Researcher: The surface this nanobody covers is a patch of helices and connecting loops on a helix-turn-helix protein from Kiloniellaceae.

The target sequence is: MSDTMGARIEQARLAKGLNVTQLSRRIAVKPTTLKNWESDRSEPRANKMAMVAGVLGVSVQWLLEGGEELPSYEEQLPGSVRIAKKLELALALQQRLSQILFELESDVARMQHDWAEEVSVN

The starting nanobody is: QVQLQESGGGLVQAGGSLRLSCAASGTNTSGYAMGWYRQAPGKEREFVATITDRGRIYYADSVKGRFTISRDNAKNTVYLQMNSLKPEDTAVYYCAVNDDDYDDGFYWGQGTQVTVSS

Predicted starting complex, target first:
């Protein structure tokens, strides 16, 4: 039923007992911006998606893709399992950051190559 | 000021059913999300179900297929039909109303006790 990212944001927000004004303040966006996300009129950028996931206690993957598991991991898990879940999230974020850094390194290398060719005027 | 009154709690045997009601007063709630949350002794409050002003319905995974939320806007009332009750459902059940436009616009009732014996 709620198969969109906006519906998942709304579901997780209500599960935490937060209204739109309360969540929007915690993630530093206007309430209208959050309403637009929840109604699927726009999508949060990566940094805001991470903030939403963190405040709501859900994974970024669940926000993006959905799933069958509970959105909150905190209260029904033993401490060792909760720590393992946090580590798994941290490793996934590290992998994404590494991918972004690799892309930036490639872009910088391309810029340096283009500059070298432009200076080569014989 | 919004006031919420829950009713319909009680003691029931496992496998049984209860229907909770929550009547709101002090405002028209047709434009707000209404929902149910529960808190067992020694645990944090847990989401159970909500029905939004747009008619979207969400359930916690632990209650899907067993609980049904509904609302009657003419009566300013939200209901929770609880079937196939388990001892794990034992908790104080709180009604909530959510006004998205205000910082303090999330309102709670006093709660009603539900006890499911094995």
């Amino acid at each position: 039923m709620s198969d969109t990212m906006g519906a998942r944001i709304e579901q997780a927000r209500l599960a935490k007992g937060l209204n739109v004004t309360q969540l929007s303040r915690r993630i530093a966006v206007k309430p209208t911006t959050l309403k637009n996300w929840e109604s699927d009129r726009s999508e949060p950028r990566a940094n805001k998606m991470a903030m939403v996931a963190g405040v709501l206690g859900v994974s970024v993957q669940w926000l993006l893709e959905g799933g069958e598991e509970l959105p909150s991991y905190e209260e029904q898990l033993p401490g060792s399992v909760r720590i393992a879940k946090k580590l798994e999230l941290a490793l996934a974020l590290q992998q994404r950051l590494s991918q972004i850094l690799f892309e930036l390194e490639s872009d910088v290398a391309r810029m340096q190559h283009d500059w070298a060719e432009e200076v080569s005027v014989n | 000021q919004v006031q919420l009154q829950e009713s319909g709690g009680g003691l029931v045997q496992a496998g049984g059913s209860l229907r909770l009601s929550c009547a709101a007063s002090g405002t028209n709630t047709s434009g707000y999300a209404m929902g149910w949350y529960r808190q067992a002794p020694g645990k944090e409050r847990e989401f159970v179900a909500t029905i939004t002003d747009r008619g979207r319905i969400y359930y916690a995974d632990s209650v899907k297929g067993r609980f049904t939320i509904s609302r009657d806007n003419a009566k300013n009332t939200v209901y929770l039909q609880m079937n196939s009750l388990k001892p794990e459902d034992t908790a104080v059940y709180y009604c909530a109303v959510n006004d998205d436009d205000y910082d303090d616009g999330f309102y709670w009732g006093q709660g009603t006790q539900v006890t499911v014996s094995s």

How do they meet?

Modeller: Every structure and binding outcome here is a computed prediction, with no assay behind it. Numbering runs sequentially along each chain, without an antibody scheme. The binder's CDR2 loop and nearby framework cover the target helix carrying Glu10 and Leu14. CDR3 follows the target loop from Gly17 to Asn19 and reaches the next helix.

Researcher: Each step builds on the best design so far, beginning with binder swaps p.Tyr58Gln and p.Asp99Trp. In CDR2, Tyr58 lies against target Ser2, Glu10, Gln11 and Leu14 and hydrogen-bonds to Glu10. In CDR3, Asp99's backbone hydrogen-bonds to target Asn19. True or false: the pair favors binding.

Modeller: False; it is predicted to disfavor binding. No reliable bound arrangement emerges. Losing a ring at 58 or adding bulk at 99 could be responsible.

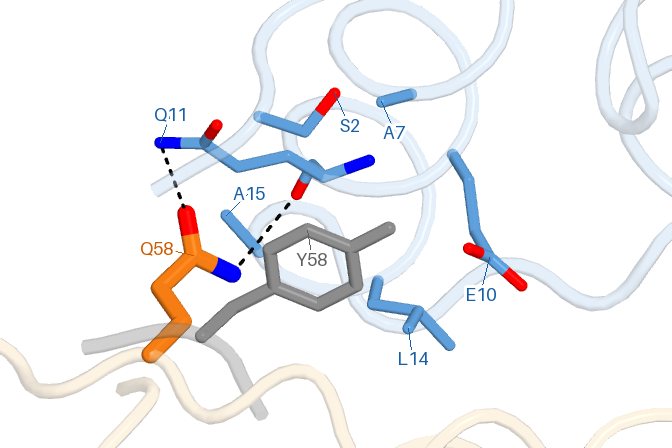
The p.Tyr58Gln swap, with the old side chain gray, the new one orange, and target residues including Glu10, Gln11 and Leu14 blue. In every panel, a dashed line is a polar contact in that particular model; the text counts only contacts that most of the models share.

Researcher: Tyr102 in CDR3 hydrogen-bonds to target Asn19 through its backbone. Would p.Tyr102Lys bind better or worse?

Modeller: Better; predicted binding improves, and Lys102 is carried forward. The backbone bond stays, and binder Gly105 gains its own to Asn19. Lysine's side chain finds no steady partner, so the contacts don't clearly explain its advantage.

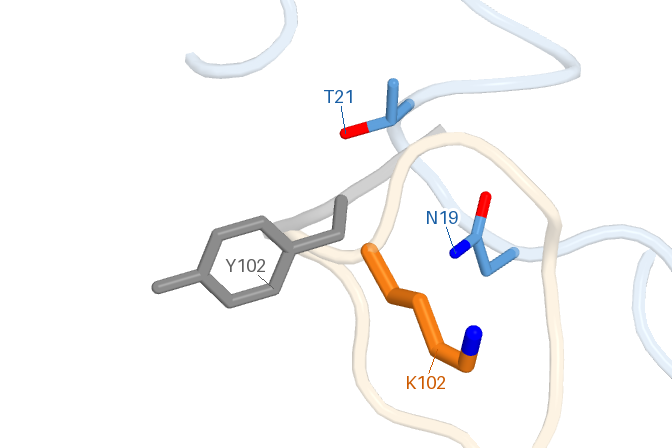
The p.Tyr102Lys swap beside target Asn19 and Thr21.

Researcher: Rate p.Lys102Leu, replacing that lysine with its backbone link to target Asn19.

Modeller: Most likely harmful to modelled binding. Leucine keeps the link. Binder Gly105 loses its bond to Asn19, while binder Asp103 gains a backbone bond to target Gln22. Perhaps this position suits a flexible, positive side chain better than a greasy one.

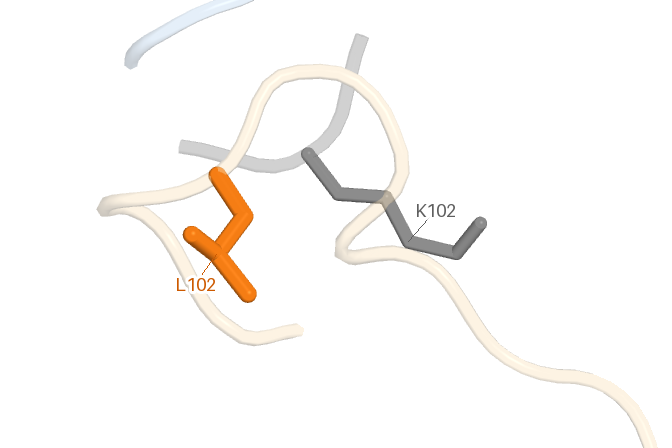
The p.Lys102Leu swap, with the old binder laid onto the new pose and no target residue close enough to draw.

Researcher: Binder Tyr58 now rests against target Glu10, Gln11 and Leu14, hydrogen-bonding to Glu10 and the Ala7 backbone. What does p.Tyr58Pro do to affinity?

Modeller: It lowers predicted affinity. Proline touches only Gln11, while binder Thr52 and Asp53 come close to Glu10. The likely costs are tyrosine's lost ring and hydroxyl, plus repulsion between those acidic side chains.

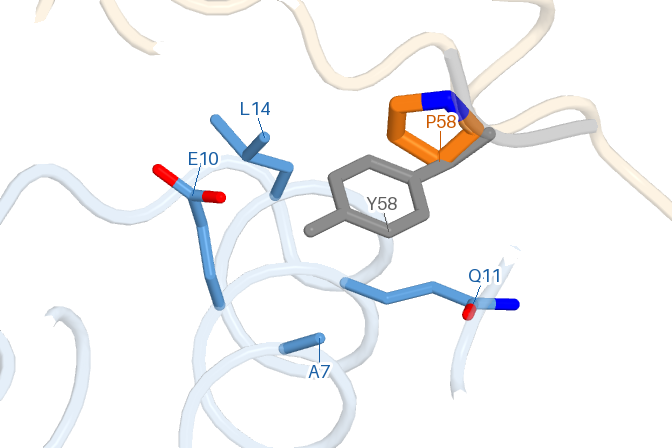
The p.Tyr58Pro swap with target Ala7, Glu10, Gln11 and Leu14.

Researcher: In CDR3, the backbones of Lys102 and Gly105 both bond to target Asn19. Describe p.Lys102Ser with p.Gly105His.

Modeller: Decline, and the predicted drop is large. The binder has no dependable placement. Glycine permits backbone shapes that histidine resists, which may matter, but the lysine is lost too.

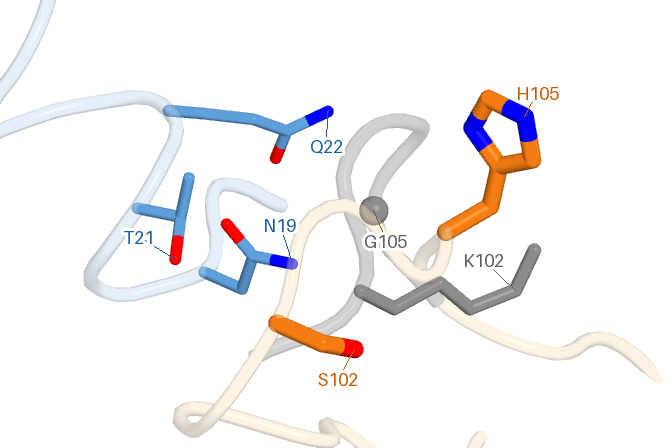
The p.Lys102Ser and p.Gly105His swaps near target Asn19, Thr21 and Gln22.

Researcher: Binder Asp99 holds target Asn19 through its backbone. After p.Asp99Leu, does binding go down?

Modeller: Yes, predicted binding goes down. That bond survives, and binder Asp103 gains one to target Gln22. However, binder Asp101 loses its salt bridge to target Lys35, while binder Tyr37 and Gly105 release target Gly17 and Asn19, respectively. Aspartate may help position the surrounding loop.

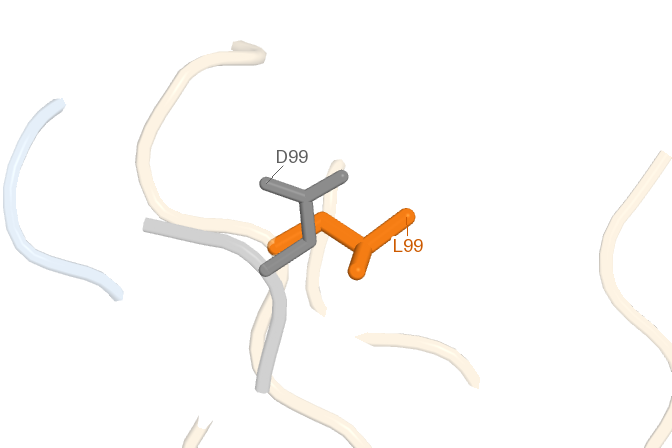
The p.Asp99Leu swap, with no target residue near enough to show.

Researcher: Asp103 in CDR3 forms a salt bridge with target Arg25. True or false: p.Asp103Tyr favors binding.

Modeller: False; computed binding is about the same, so Asp103 stays. Tyrosine lies along target Thr21, Gln22 and Arg25, with a backbone bond to Gln22, while binder Gly105 loses its bond to target Asn19. The added contact plausibly offsets the lost charge pairing.

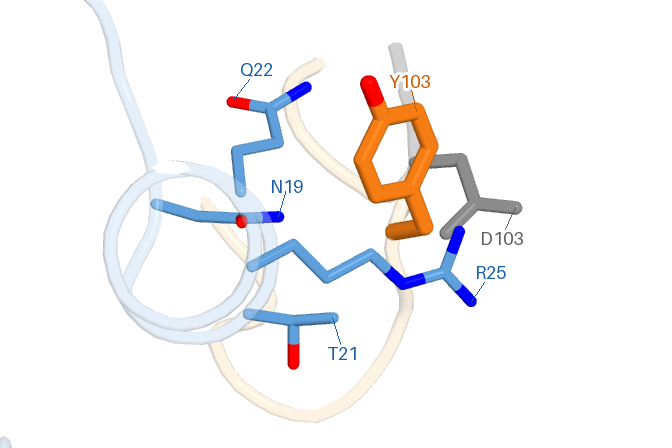
The p.Asp103Tyr swap near target Thr21, Gln22 and Arg25, with the old binder laid onto the new pose.

Researcher: Also in CDR3, Asp104 grazes target Gln22, and Phe106 covers target Leu14, Gly17, Leu18 and Asn19. If I order p.Asp104Ser with p.Phe106Tyr, should I expect better or worse binding?

Modeller: Worse; predicted binding drops. Tyr106 keeps the loop contacts and hydrogen-bonds to Leu18's backbone, but leaves Leu14. Accommodating the hydroxyl or removing the charge at 104 could outweigh that new bond.

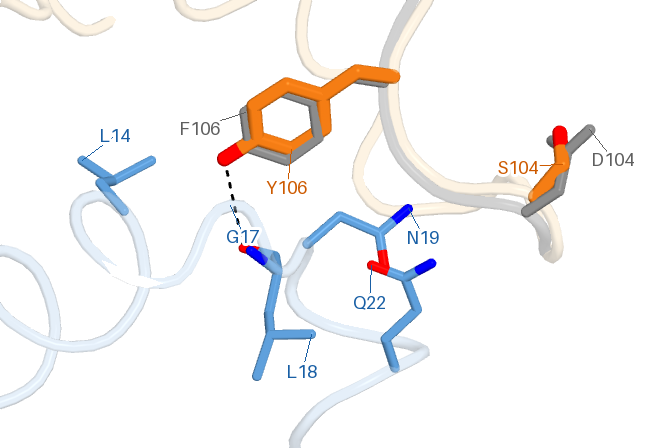
The p.Phe106Tyr and p.Asp104Ser swaps with target Leu14, Gly17, Leu18, Asn19 and Gln22.

Researcher: Rate p.Phe106Asp, which takes that same ring off target Leu14 and the adjoining loop.

Modeller: Harmful, most likely, by the prediction. Aspartate only skims target Gly17 and Asn19. Binder Asn98 gains bonds to target Arg13 and Leu18, and binder Asp100 meets target Lys35 but loses its bond to target Val20. The trouble is probably giving up the ring for a charged group that makes no bond of its own.

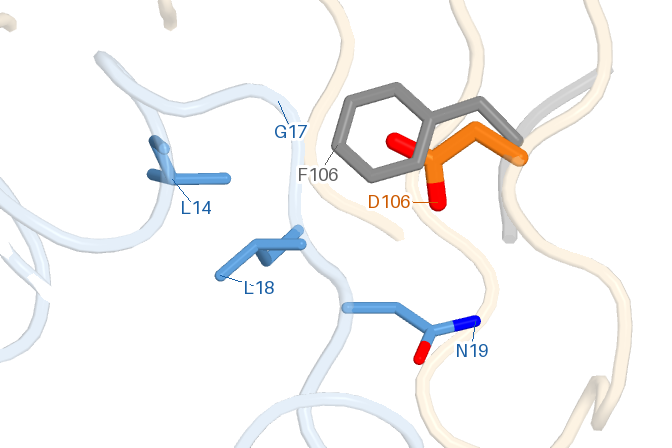
The p.Phe106Asp swap beside target Leu14, Gly17, Leu18 and Asn19.

Researcher: Back at binder Asp99, whose backbone bonds to target Asn19, what does p.Asp99Thr do to affinity?

Modeller: It lowers modelled affinity, though that bond remains. Binder Asp100 switches its salt bridge from target Arg13 to Lys35 and loses its backbone pairing with target Thr21. Framework Tyr37 again leaves target Gly17. As with leucine, the damage appears indirect.

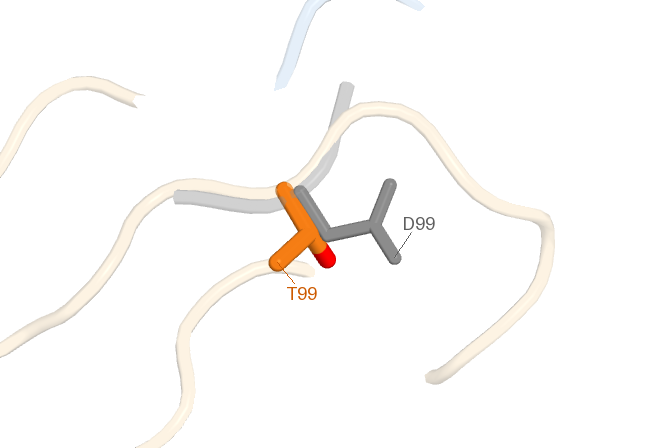
The p.Asp99Thr swap, with no target residue within drawing distance.

Researcher: Asn28 in CDR1 has no lasting target contact, and binder Lys102 has its backbone bond to target Asn19. A verdict on p.Asn28Thr with p.Lys102Asp?

Modeller: Decline, as predicted binding goes. Asp102 keeps the bond, but binder Tyr37 and Gly105 lose their holds on target Gly17 and Asn19. Charge reversal is a reasonable suspect, though the CDR1 swap could contribute.

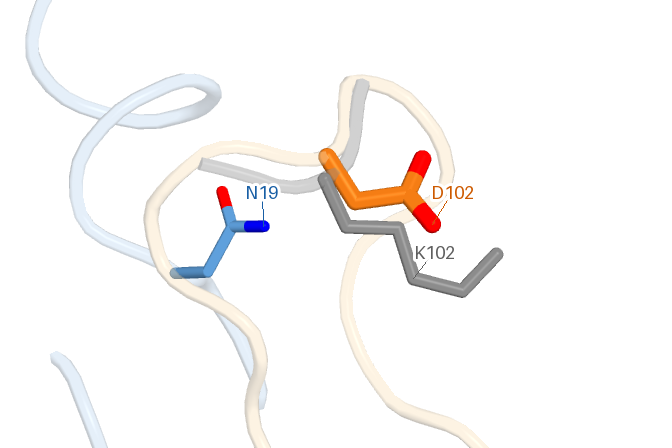
The p.Lys102Asp swap beside target Asn19.

Researcher: Take p.Tyr58Asn with p.Lys102Ile, replacing the ring against target Glu10, Gln11 and Leu14 and the lysine linked to target Asn19. Does binding go down?

Modeller: Yes, predicted binding falls steeply, with no trustworthy picture of the complex. Both positions have suffered from single swaps, so both may contribute here.

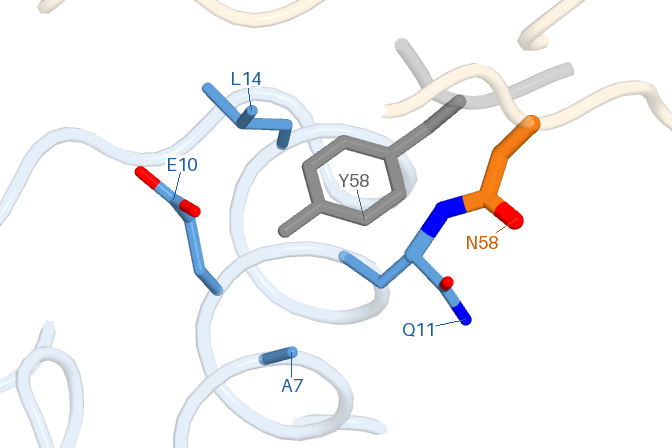
The p.Tyr58Asn swap with target Ala7, Glu10, Gln11 and Leu14.

Researcher: Binder Asp99 bonds to target Asn19. Its neighbor Asp100 salt-bridges target Arg13, nestles against target Val20, and hydrogen-bonds to both Val20 and Thr21. True or false: p.Asp99Ser with p.Asp100Gln favors binding.

Modeller: False; the pair is expected to disfavor binding, and its placement is uncertain. Replacing Asp99 may unsettle the loop again, or glutamine may be too long for position 100.

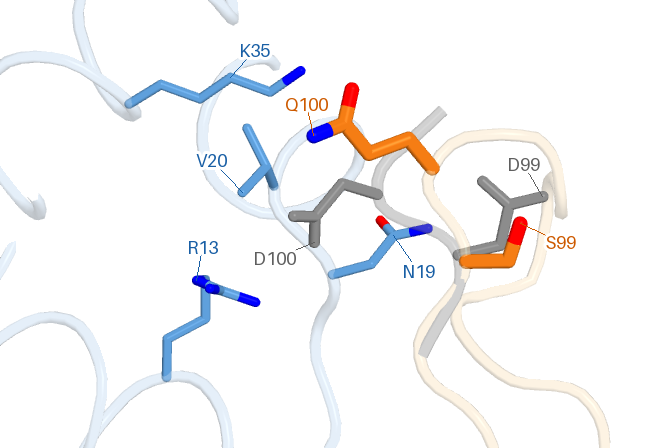
The p.Asp100Gln and p.Asp99Ser variant laid onto the earlier pose, with target Arg13, Asn19, Val20 and Lys35.

Researcher: Binder Tyr58 spans the target helix from Ala7 to Leu14, and binder Asp103 pairs with target Arg25. Is p.Tyr58Leu with p.Asp103Ile better or worse?

Modeller: Worse; computed binding drops. Leu58 touches only target Glu10, Ile103 merely brushes target Thr21 and Gln22, and binder Gly105 loses its bond to target Asn19. Hydrophobic bulk alone seems a poor substitute for the original contacts.

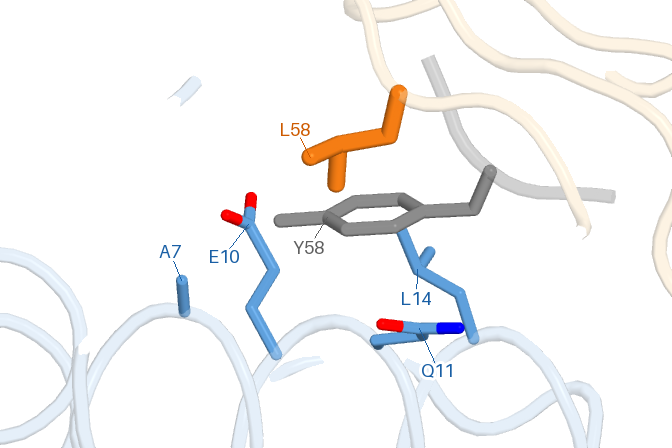
The p.Tyr58Leu swap beside target Ala7, Glu10, Gln11 and Leu14.

Researcher: Thr52 in CDR2 just reaches target Glu10 and Leu14, while binder Gly105's backbone bonds to target Asn19. Rate p.Thr52Tyr with p.Gly105His.

Modeller: Very harmful, the prediction suggests, and no convincing complex emerges. Both swaps enlarge small residues, so crowding is plausible. His105 features in another large drop, but again with a partner swap.

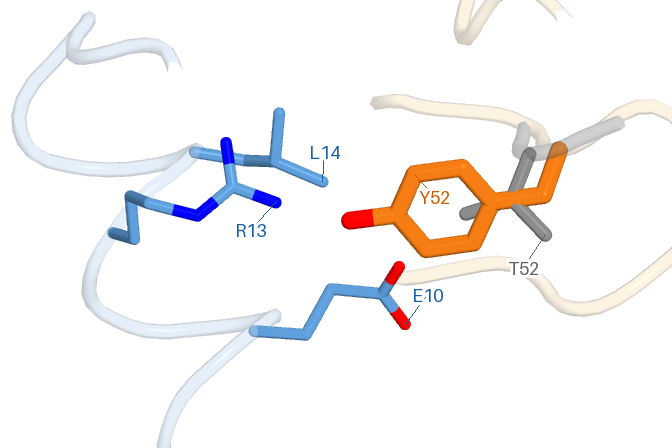
The p.Thr52Tyr swap laid onto the earlier pose, with target Glu10, Arg13 and Leu14.

Researcher: Binder Asp100 engages target Arg13, Val20 and Thr21, and binder Phe106 covers target Leu14 and Gly17 through Asn19. What do p.Asp100Asn and p.Phe106Asn together do to affinity?

Modeller: They raise predicted affinity, joining Lys102 in the best design so far. Asn100 replaces the Arg13 salt bridge with a hydrogen bond and keeps the other contacts. Asn106 bonds to Gly17's backbone. Binder Asn98 and Asp103 gain hydrogen bonds to target Arg13 and Arg25, respectively, and binder Trp108 meets Gly17, though binder Gly105 loses its bond to Asn19.

Asparagine resembles aspartate in shape, but its side chain can donate a hydrogen bond to a backbone carbonyl. That may explain why it suits 106 where aspartate does not, although neither swap can take sole credit.

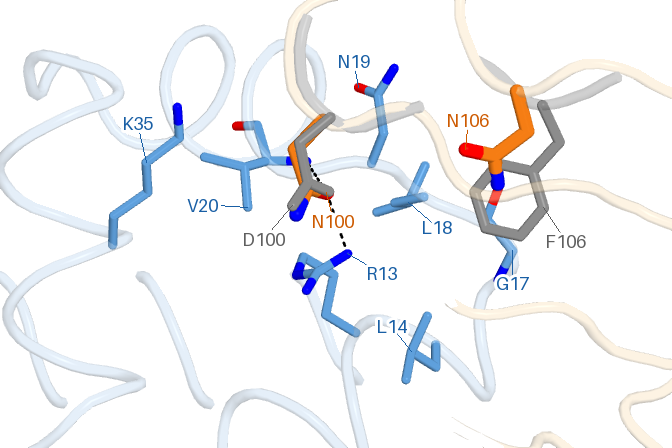
The p.Asp100Asn and p.Phe106Asn swaps with target residues including Arg13, Gly17, Asn19 and Val20.

Researcher: With those asparagines bonded to target Arg13, Val20, Thr21 and Gly17, give me a word for p.Asn100Asp with p.Asn106Gly.

Modeller: Decline, a steep one in the prediction. Asp100 recovers its salt bridge and binder Arg54 gains one with target Glu10, but Gly106 hardly reaches target Asn19. The contacts just gained by binder Asn98, Asp103 and Trp108 vanish. Since earlier designs accommodate Asp100, the missing side chain at 106 is the likelier cause, though it isn't isolated.

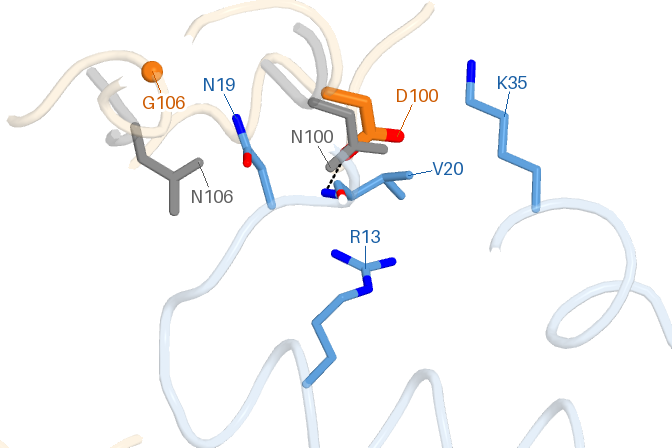
The p.Asn100Asp and p.Asn106Gly swaps near target Arg13, Asn19, Val20 and Lys35, with the old binder laid onto the new pose.

Researcher: Binder Asp103 holds target Arg25 by charge and a backbone bond, while binder Gly105 lightly meets target Asn19 and Gln22. After p.Asp103Ser with p.Gly105Met, does binding go down?

Modeller: Yes, modelled binding drops sharply. Ser103's backbone bonds to Asn19 instead, and Met105 adds little contact. Binder Asn98 loses its bond to target Arg13, and Asn100 its bonds to the target backbone at Val20 and Thr21. New links from binder Arg56 to target Glu38 and Asp40, and binder Asp104 to Gln22, don't compensate. CDR3 probably sits less well.

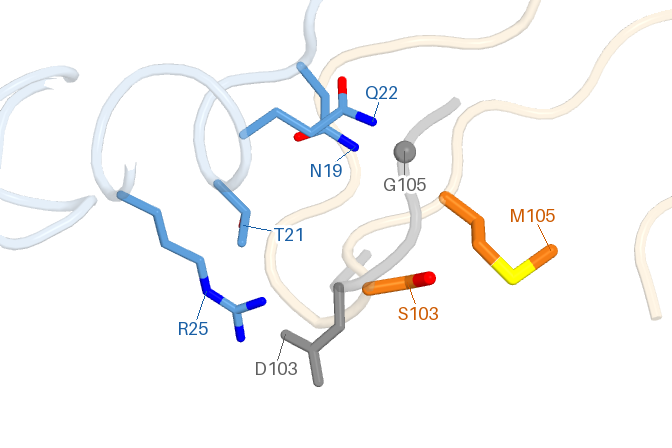
The p.Asp103Ser and p.Gly105Met swaps with target Asn19, Thr21, Gln22 and Arg25.

Researcher: Tyr59 in CDR2 has no persistent target contact. Asn98 in CDR3 bonds to target Arg13 and touches target Leu14 and Asn19. True or false: p.Tyr59Phe with p.Asn98Ile favors binding.

Modeller: True, by the prediction, and both are kept. Phe59 grazes target Gln11, and Ile98 retains only Asn19. Binder Arg54 gains a salt bridge to target Glu10. Binder Tyr58 now touches target Ala7 without bonding, Asp103's backbone bond moves from target Arg25 to Gln22, and binder Trp108 leaves target Gly17. These mixed changes don't clearly explain the gain or assign it to either swap.

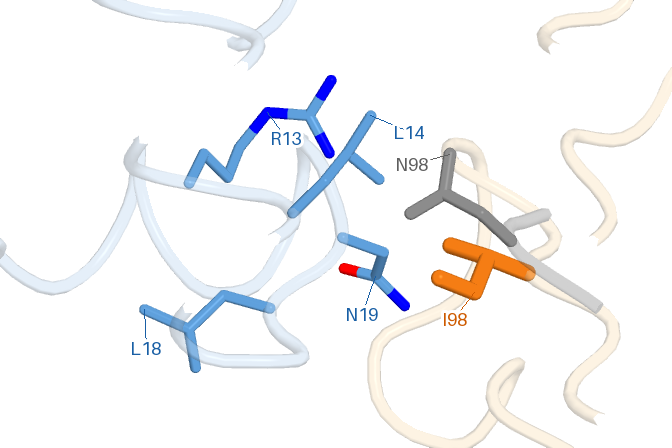
The p.Asn98Ile swap with target Arg13, Leu14, Leu18 and Asn19.

Researcher: Which design is best overall?

Modeller: The one carrying p.Tyr59Phe, p.Asn98Ile, p.Asp100Asn, p.Tyr102Lys and p.Phe106Asn. It is predicted to bind far better than the start, with moderate confidence in its interface.

Its sequence is: QVQLQESGGGLVQAGGSLRLSCAASGTNTSGYAMGWYRQAPGKEREFVATITDRGRIYFADSVKGRFTISRDNAKNTVYLQMNSLKPEDTAVYYCAVIDNDKDDGNYWGQGTQVTVSS

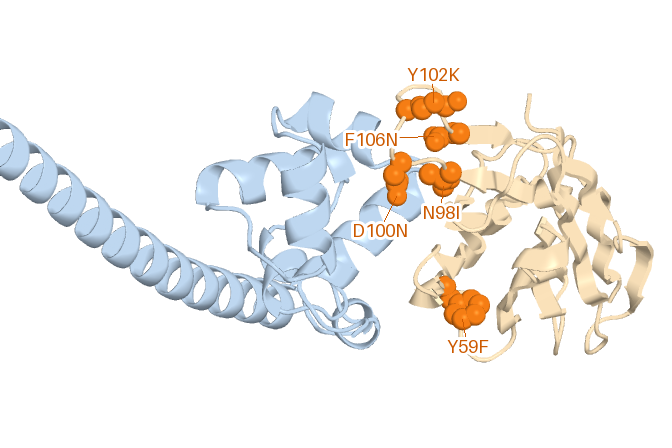
The final complex, with the target pale blue, the binder pale orange, and side chains that differ from the start as orange spheres.

Researcher: What does this target want from a binder?

Modeller: On the target helix around Glu10 and Leu14, the predictions favor binder Tyr58, which offers both a broad ring and a hydroxyl. Binder Tyr37, Phe47 and Thr50 add surface contact, while Arg54 and Arg56 supply positive charge opposite target Glu10.

Along the target's loop and next helix, they favor hydrogen bonding from CDR3, with short, neutral amides at 100 and 106 as a pair. They also favor Lys102, Asp99 as a probable loop support, and Ile98 together with Phe59. Binder Asp101 and Asp103 complement target Lys35 and Arg25, though tyrosine does about as well at 103.

The predictions argue against replacing binder Tyr58, Asp99 or Lys102, and against aspartate at 106. Less certainly, since the evidence comes from paired swaps, they favor avoiding glycine at 106 and keeping bulky side chains out of 105.